Target, a DUF86 domain-containing protein from the Terrabacteria group: MSKIDDLTRLKHIRDASERIIQFTEGRSRSDLDTDEMLALALVRLVEIIGEAANHISPDCQGNYSNIPWRQMIGMRNRLVHAYFDVDLDILWVVVSRNIPTVLGQITTVLAMLENQ
Starting binder, a 93-residue minibinder: SEEFKKQLLPRLKILEPILKEALADTSEEGKEKVQKKVNAFQKDFNHMAVAAPGPPDETLDFIEMVDKVLDLAREDNFEEAFKVLIELIKKVQ

Computed backbone of the complex, before any changes:
Amino acid sequence: MSKIDDLTRLKHIRDASERIIQFTEGRSRSDLDTDEMLALALVRLVEIIGEAANHISPDCQGNYSNIPWRQMIGMRNRLVHAYFDVDLDILWVVVSRNIPTVLGQITTVLAMLENQ
Amino acid sequence: SEEFKKQLLPRLKILEPILKEALADTSEEGKEKVQKKVNAFQKDFNHMAVAAPGPPDETLDFIEMVDKVLDLAREDNFEEAFKVLIELIKKVQ
């Protein structure tokens, strides 16, 4: 894996995280019960984050070990129980608690790498 | 942690006979019954795993082994799923 591939995947994580925050602005857990398009979009964005994290090189993950790479990779497995059976309680915890923290961490890493 | 293992072990003991059922009944109806039970297990396990805030590496190792068992079971690879489950039970005990 090249350094440029890692930078691209970090940007994918940042961009997907920013969209999650944008889509959930002014929303609550109950909106997931009534807005299926919102719920499906959030699931896809979480999947993108996990896929991008999974393809970041071991060296990069080791250099920034304070980022919870293993938890990010595993987030989709916590959301889905069968084809299209999404756990909305877990989805809400992920998008409202975990993702804002991840965005902050990834933004810091990107700032450090882009100043090299 | 010891608390996570204490919660995990009873769940693995419930999953064990579910996978044995799949090994004993290879009909499409039998597989469908097992897949419903696997899905119910996954739902319960996911809530348990999410409740473990900032889990240590050992806890993440156990979670990932459960995920491997469930992935194999969803692919109808019940023999390998069962082998991984037995290994996991030994590690948790």

The site on the target combines charged, polar and greasy surface. Its helices supply Arg70, Gln71, Arg76, Asn77, Arg78, Ile90, Val93, Val94 and Asn98; its loops add Val80, His81, Ala82, Asp85 and Asp87. The binder meets it with helices 2 and 3 and the loop between them. On helix 3, the binder's Asp57, Asp61 and Glu64 form salt bridges with the target's Arg70, Leu60 packs against the same arginine, and Asp67 pairs with Arg78 and hydrogen-bonds to Asn77. On helix 2, Asn46 hydrogen-bonds around Asn77, Arg78 and His81, Lys43 packs on His81, His47 reaches Asp87 and Ile90, and Val50 covers Arg78 and Ile90. In the loop, Pro55 rests on Gln71.

All structures here are computed, and every verdict on binding is a prediction drawn from a modelled interface, not a measurement. Each round is compared with the template, the best design so far.

## Round 1: Glu64

The edit is lysine in place of Glu64, on helix 3. The modelled interface deteriorates sharply, and the template stays. Glu64 forms a salt bridge with the target's Arg70; with lysine, the model no longer places the binder reliably. The likely reason is charge: lysine sets a positive group where a negative one had met an arginine.

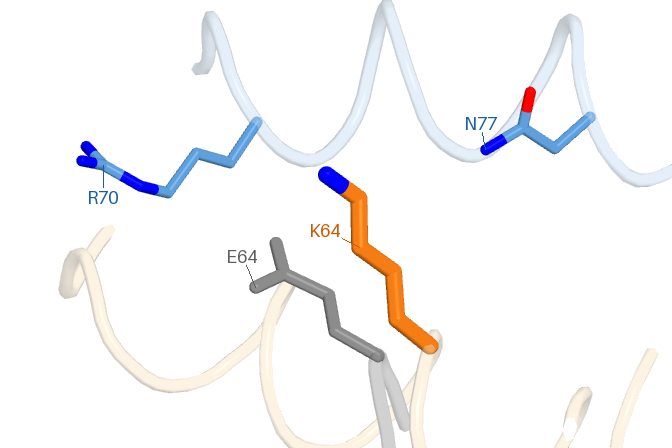
Lysine (orange) in place of Glu64 (gray), with the target's Arg70 and Asn77 in blue. Here and below, any dashes link polar atoms that lie close in one sampled model; only those that persist from model to model count as bonds in the text.

## Round 2: Lys43, Phe45 and Glu64

This round puts methionine in place of Lys43, isoleucine in place of Phe45 and asparagine in place of Glu64. Together they are expected to reduce affinity greatly, so the template is kept. Lys43 packs on the target's His81, Phe45 only grazes Arg78, and Glu64 pairs with Arg70. No trustworthy placement of the variant emerges. Neutral asparagine cannot keep the salt bridge, which probably contributes, but the three effects cannot be separated.

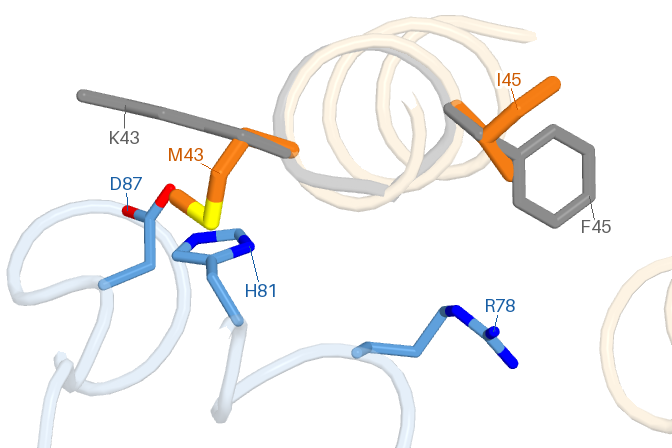
Methionine in place of Lys43 and isoleucine in place of Phe45, laid onto the earlier design's pose near the target's Arg78, His81 and Asp87.

## Round 3: Asn39, Asn46 and Val50

Three helix 2 edits come together: tyrosine in place of Asn39, glutamine in place of Asn46 and tryptophan in place of Val50. The modelled interface deteriorates, and the template is unchanged. Asn39 had only light contact with the target's His81 and Ala82, whereas Asn46 held several hydrogen bonds and Val50 packed on Arg78 and Ile90. The variant's pose is too uncertain to read new contacts. All three side chains grow, so crowding is a plausible cause, though not one that can be pinned to a position.

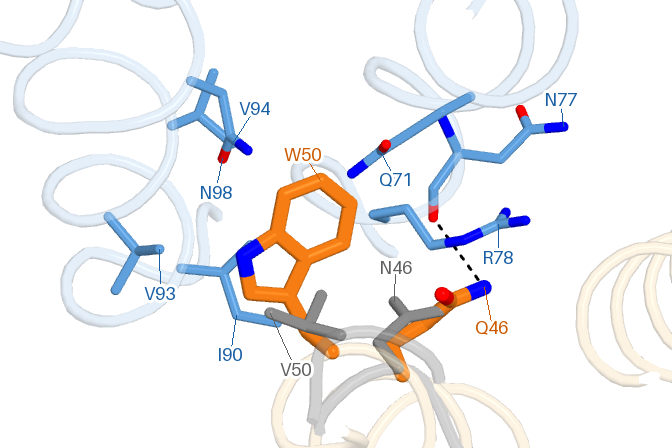
Glutamine in place of Asn46 and tryptophan in place of Val50, with the target's Asn77, Arg78, Ile90, Val93 and Val94 among the residues drawn.

## Round 4: Lys43, Asn46 and Asp67

Here arginine stands in place of Lys43, histidine in place of Asn46 and tyrosine in place of Asp67. A severe loss of affinity is expected, and the template carries on. Asp67 had joined a salt bridge to the target's Arg78 with a hydrogen bond to Asn77, beside Asn46's own polar contacts. The model finds no settled arrangement for the new trio. Tyrosine lacks the negative charge that paired with Arg78, a probable part of the damage; the shares of the other two edits remain unknown.

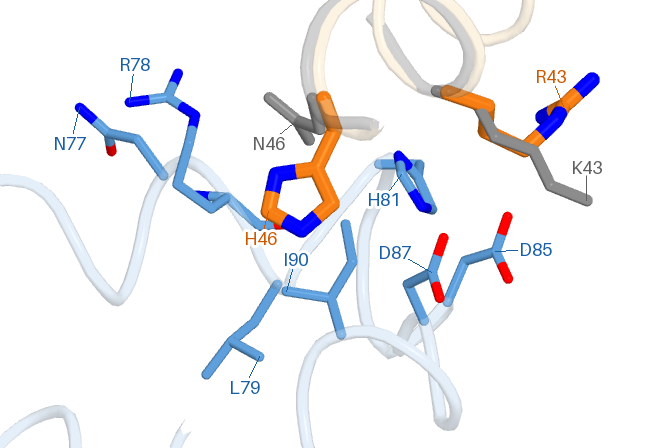
Histidine in place of Asn46 and arginine in place of Lys43, laid onto the earlier design's pose near the target's Asn77, Arg78, His81 and Asp87.

## Round 5: Val50

The edit is leucine in place of Val50, on helix 2. The modelled interface is essentially unchanged, so the template is retained. Valine packs on the target's Arg78 and Ile90; leucine packs on Ile90 and Val93 instead. Nearby, the binder's Gln42 now packs on His81, Lys43 pairs with Asp85, and Ala49 touches Arg78. Leucine is also greasy and suits this patch, but the shifted contacts bring no clear predicted gain.

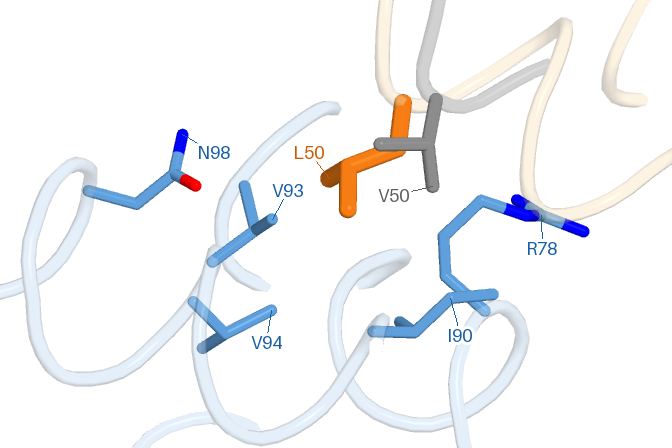
Leucine in place of Val50, with the target's Arg78, Ile90, Val93, Val94 and Asn98.

## Round 6: Val50

The same position now receives phenylalanine in place of Val50. The modelled interface improves, and this design becomes the template. Where valine met the target's Arg78 and Ile90, phenylalanine packs on Ile90, Val93 and Val94. The larger aromatic ring probably covers more of this greasy patch. Elsewhere, the binder's Gln42 packs on His81, and Asn46 and Arg74 gain hydrogen bonds to the backbone of Val80 and His81 respectively.

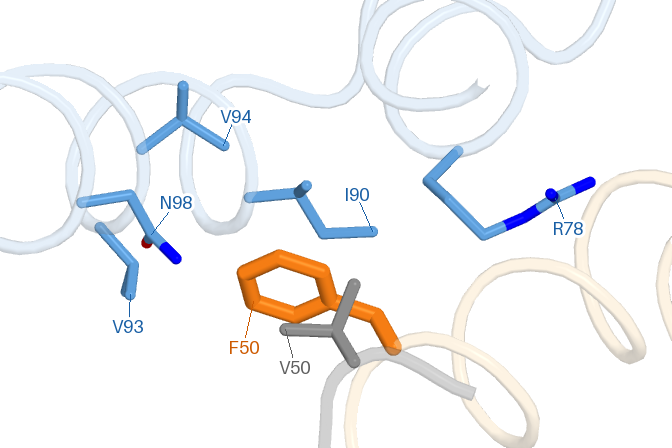
Phenylalanine in place of Val50, with the target's Arg78, Ile90, Val93, Val94 and Asn98.

## Round 7: His47 and Phe50

Lysine in place of His47 is combined with tyrosine in place of Phe50. The pair is expected to reduce affinity, and the template stands. Tyr50 gains a hydrogen bond to the target's Asn98 but keeps only Ile90 of the three greasy residues that Phe50 covered. Lys47 loses His47's hydrogen bond to Asp87 and scarcely meets that residue. Tyrosine's polar hydroxyl may fit the greasy patch less well, but the edits are not tested apart.

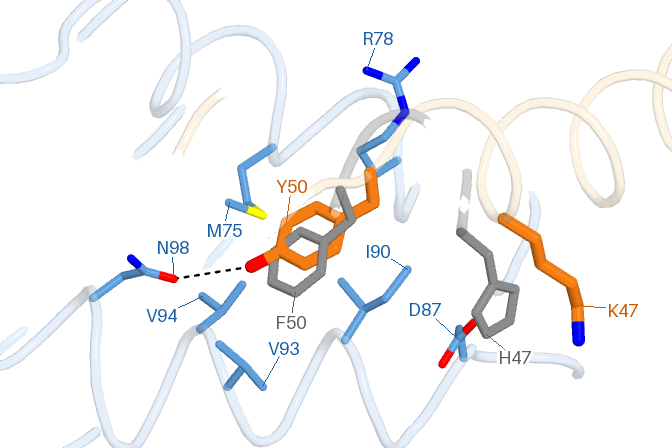
Tyrosine in place of Phe50 and lysine in place of His47, with the target's Asp87, Ile90, Val93, Val94 and Asn98 among the residues drawn.

## Round 8: Phe45 and Leu60

The edits are glutamate in place of Phe45 and valine in place of Leu60. The modelled interface deteriorates severely; the template does not change. Leu60 packs on the target's Arg70 and Gln71, while Phe45 makes only slight contact with Arg78. The variant cannot be placed with any assurance. Valine is smaller than leucine and glutamate swaps a greasy ring for a charge; either could be at fault.

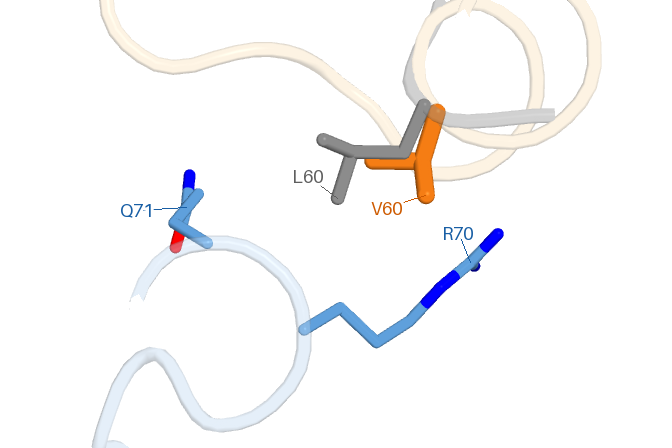
Valine in place of Leu60, laid onto the earlier design's pose near the target's Arg70 and Gln71.

## Round 9: Glu64

Glutamine in place of Glu64 is the only edit. A large drop in affinity is expected, leaving the template as it was. Glutamine is close to glutamate in size but neutral, so it cannot form the salt bridge with the target's Arg70, and the predicted pose becomes unreliable. Together with the lysine of Round 1, this suggests that negative charge matters here.

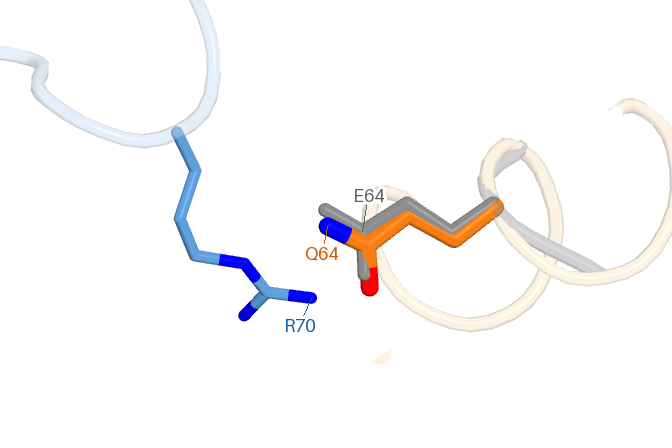
Glutamine in place of Glu64, laid onto the earlier design's pose near the target's Arg70.

## Round 10: Gln42 and Gly54

This round has arginine in place of Gln42, on helix 2, and aspartate in place of Gly54, in the loop. The modelled interface improves, and the pair enters the template. Gln42 packed on the target's His81; Arg42 still does, and its side chain adds a hydrogen bond to that residue's backbone. Position 54 has no lasting contact before or after. Phe50 also gains packing on Arg78, while Asn46 loses its bonds to the backbone of Arg78 and Val80. Arginine's extra reach and polarity may help, but the gain belongs to the pair.

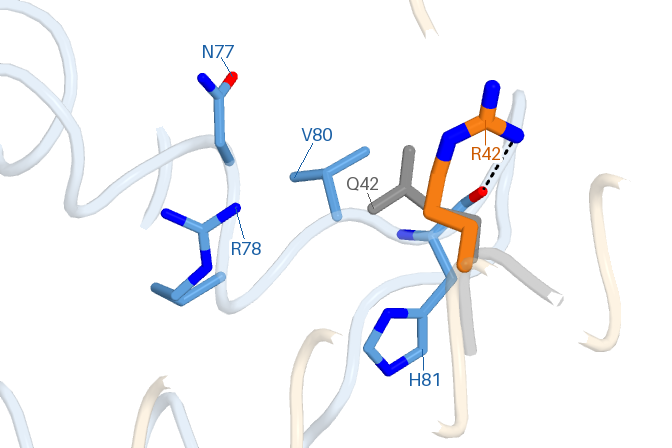
Arginine in place of Gln42, with the target's Asn77, Arg78, Val80 and His81.

## Round 11: His47

Arginine in place of His47 is tested alone. Predicted affinity is about level, so the template is kept. His47 hydrogen-bonds to the target's Asp87 and packs on Ile90; Arg47 forms salt bridges with Asp87 and Asp89, and the binder's Lys43 pairs with Asp85. Positive charge suits these acids, yet the loss of packing on Ile90 may offset the benefit.

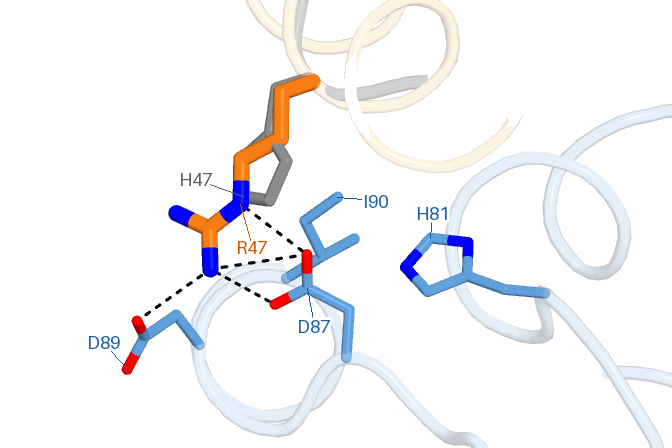
Arginine in place of His47, with the target's His81, Asp87, Asp89 and Ile90.

## Round 12: Arg42, Leu60 and Glu64

The edits are glutamine in place of Arg42, tyrosine in place of Leu60 and arginine in place of Glu64. The modelled interface worsens markedly, and the template holds. Gln42 still packs on the target's His81 but loses the backbone hydrogen bond; Tyr60 still packs on Arg70; Arg64 has no steady partner. The binder's Asp61 also loses its salt bridge with Arg70. Like charge between Arg64 and Arg70 is a probable contributor, though three edits changed at once.

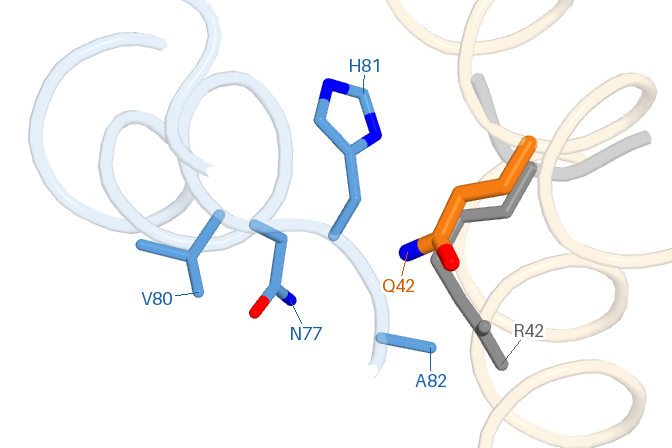
Glutamine in place of Arg42, with the target's Asn77, Val80, His81 and Ala82.

## Round 13: Asn46 and Phe50

Glutamine in place of Asn46 is joined by leucine in place of Phe50. Together they are expected to reduce affinity heavily, and the template remains. Asn46 hydrogen-bonds to the target's Arg78, His81 and the backbone of Asn77; Phe50 packs on Arg78, Ile90, Val93 and Val94. No dependable pose replaces these contacts. Leucine sat comfortably here in Round 5, so the longer glutamine is the likelier problem, without being proven so.

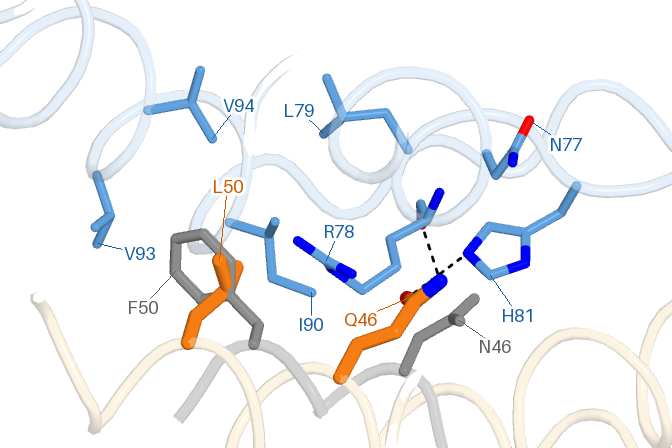
Glutamine in place of Asn46 and leucine in place of Phe50, with the target's Asn77, Arg78, His81, Ile90, Val93 and Val94 among the residues drawn.

## Round 14: Asn46 and Pro55

Tyrosine in place of Asn46 and glycine in place of Pro55 are made together. The modelled interface deteriorates greatly; the template is untouched. Asn46 loses its compact polar side chain, and Pro55 its packing on the target's Gln71, with no firm placement to show what follows. Tyrosine is much bulkier than asparagine, which may upset this polar spot, but glycine's share is unresolved.

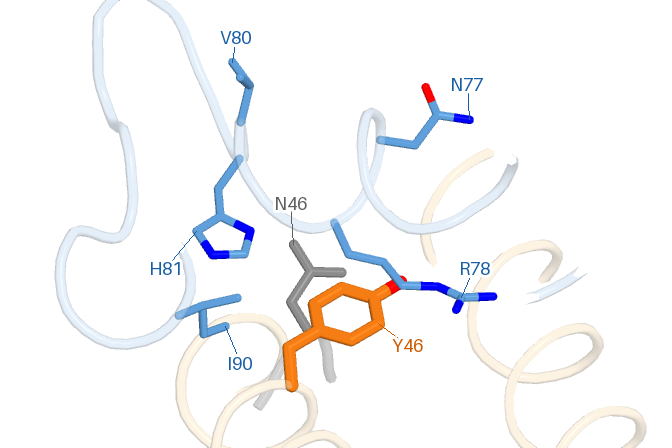
Tyrosine in place of Asn46, with the target's Asn77, Arg78, Val80, His81 and Ile90.

## Round 15: Leu60, Asp61 and Ile63

Helix 3 takes serine in place of Leu60, lysine in place of Asp61 and phenylalanine in place of Ile63. Affinity is expected to fall steeply, and the template persists. Leu60 packs on the target's Arg70, Asp61 forms a salt bridge with it, and Ile63 lightly touches Arg78. The variant's position on the target is unclear. Lysine reverses the charge facing Arg70, a likely contributor among three untested parts.

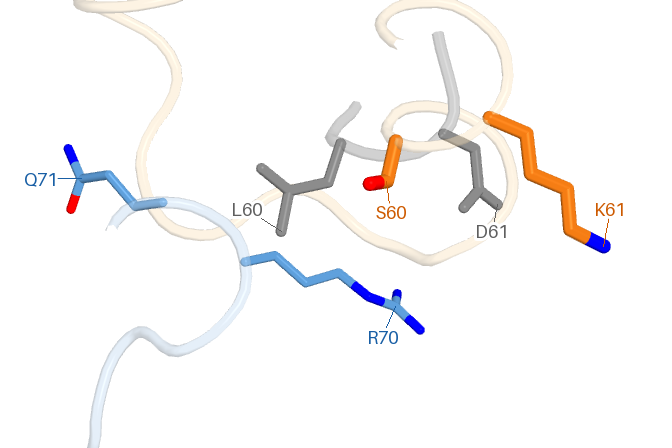
Serine in place of Leu60 and lysine in place of Asp61, with the target's Arg70 and Gln71.

## Round 16: Asn39, His47 and Pro53

The edits are aspartate in place of Asn39, arginine in place of His47 and serine in place of Pro53. The modelled interface improves, and all three join the template. Asp39 packs on the target's Ala82 as Asn39 did, Arg47 exchanges a hydrogen bond with Asp87 for a salt bridge, and position 53 has no steady contact either way. The binder's Arg74 now lies near the target's Arg76, a pairing of like charges. Since arginine at position 47 was about level alone, the contacts do not explain where the gain arises.

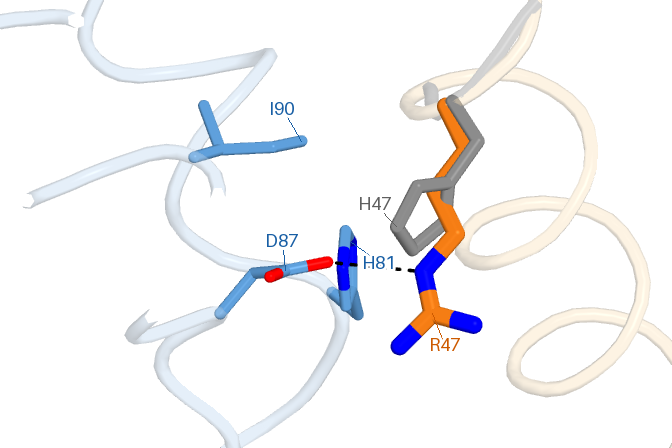
Arginine in place of His47, with the target's His81, Asp87 and Ile90.

## Round 17: Arg42 and Glu64

Alanine in place of Arg42 accompanies aspartate in place of Glu64. The modelled interface shows no real change, so the template stays. Ala42 gives up the hydrogen bond and most of the contact with the target's His81, though the binder's Arg74 now bonds to that residue's backbone. Asp64 keeps the salt bridge with Arg70, as its retained negative charge would suggest.

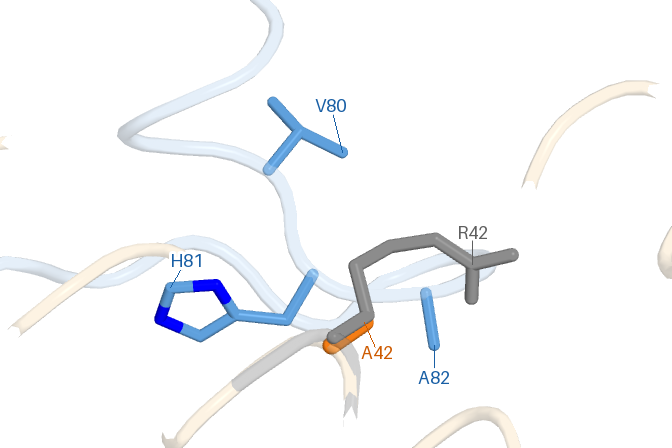
Alanine in place of Arg42, with the target's Val80, His81 and Ala82.

## Round 18: Pro55

The edit is glutamine in place of Pro55, in the loop. It is expected neither to enhance nor to reduce affinity noticeably, and the template is not replaced. Gln55 still packs on the target's Gln71, which may be why little changes. Phe50 loses its packing on Arg78, and the binder's Arg74 no longer sits close to Arg76.

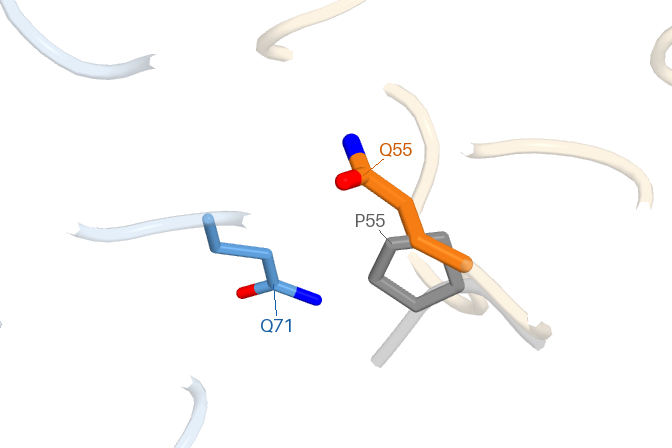
Glutamine in place of Pro55, with the target's Gln71.

## The best design and what the site favors

The best design is the template set in Round 16, whose modelled interface is far better than that of the starting binder: SEEFKKQLLPRLKILEPILKEALADTSEEGKEKVQKKVDAFRKDFNRMAFAASDPPDETLDFIEMVDKVLDLAREDNFEEAFKVLIELIKKVQ

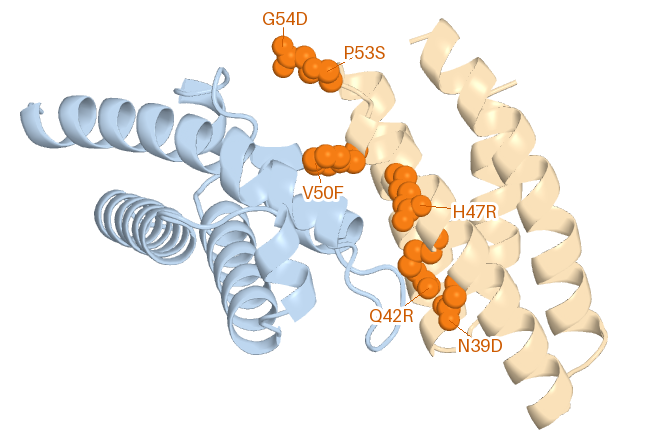
The whole final complex, target in pale blue and binder in pale orange, with side chains that differ from the start as orange spheres.

The predictions favor negative charge opposite the target's Arg70. Position 64 is the clearest case: lysine and glutamine each fail alone, while aspartate keeps the salt bridge in a pair that holds level. Asp57 and Asp61 serve the same arginine, and Asp67 serves Arg78. Asp57 was never varied, and the replacements at 61 and 67 were tested only in losing groups, so keeping these acids is prudent rather than proven.

The patch of Ile90, Val93 and Val94 favors a greasy side chain at position 50. Phenylalanine is predicted to beat valine, and leucine only matches valine. Tyrosine and tryptophan appear in losing combinations, so their own effects are uncertain.

Position 46 appears to want a compact polar side chain: glutamine, histidine and tyrosine all accompany losses, though never alone. Leu60 likewise seems best kept, since valine, tyrosine and serine all occur in sharply losing groups.

Around His81 and Asp87 there is more latitude. Arginine at position 42 gains a hydrogen bond, but alanine there, paired with aspartate at 64, holds level. Arginine at position 47 suits Asp87 without a clear gain by itself. Position 55 tolerates glutamine, while glycine was tried only in a losing pair. Above all, the predictions advise against placing positive charge beside Arg70 or giving up the acid at position 64.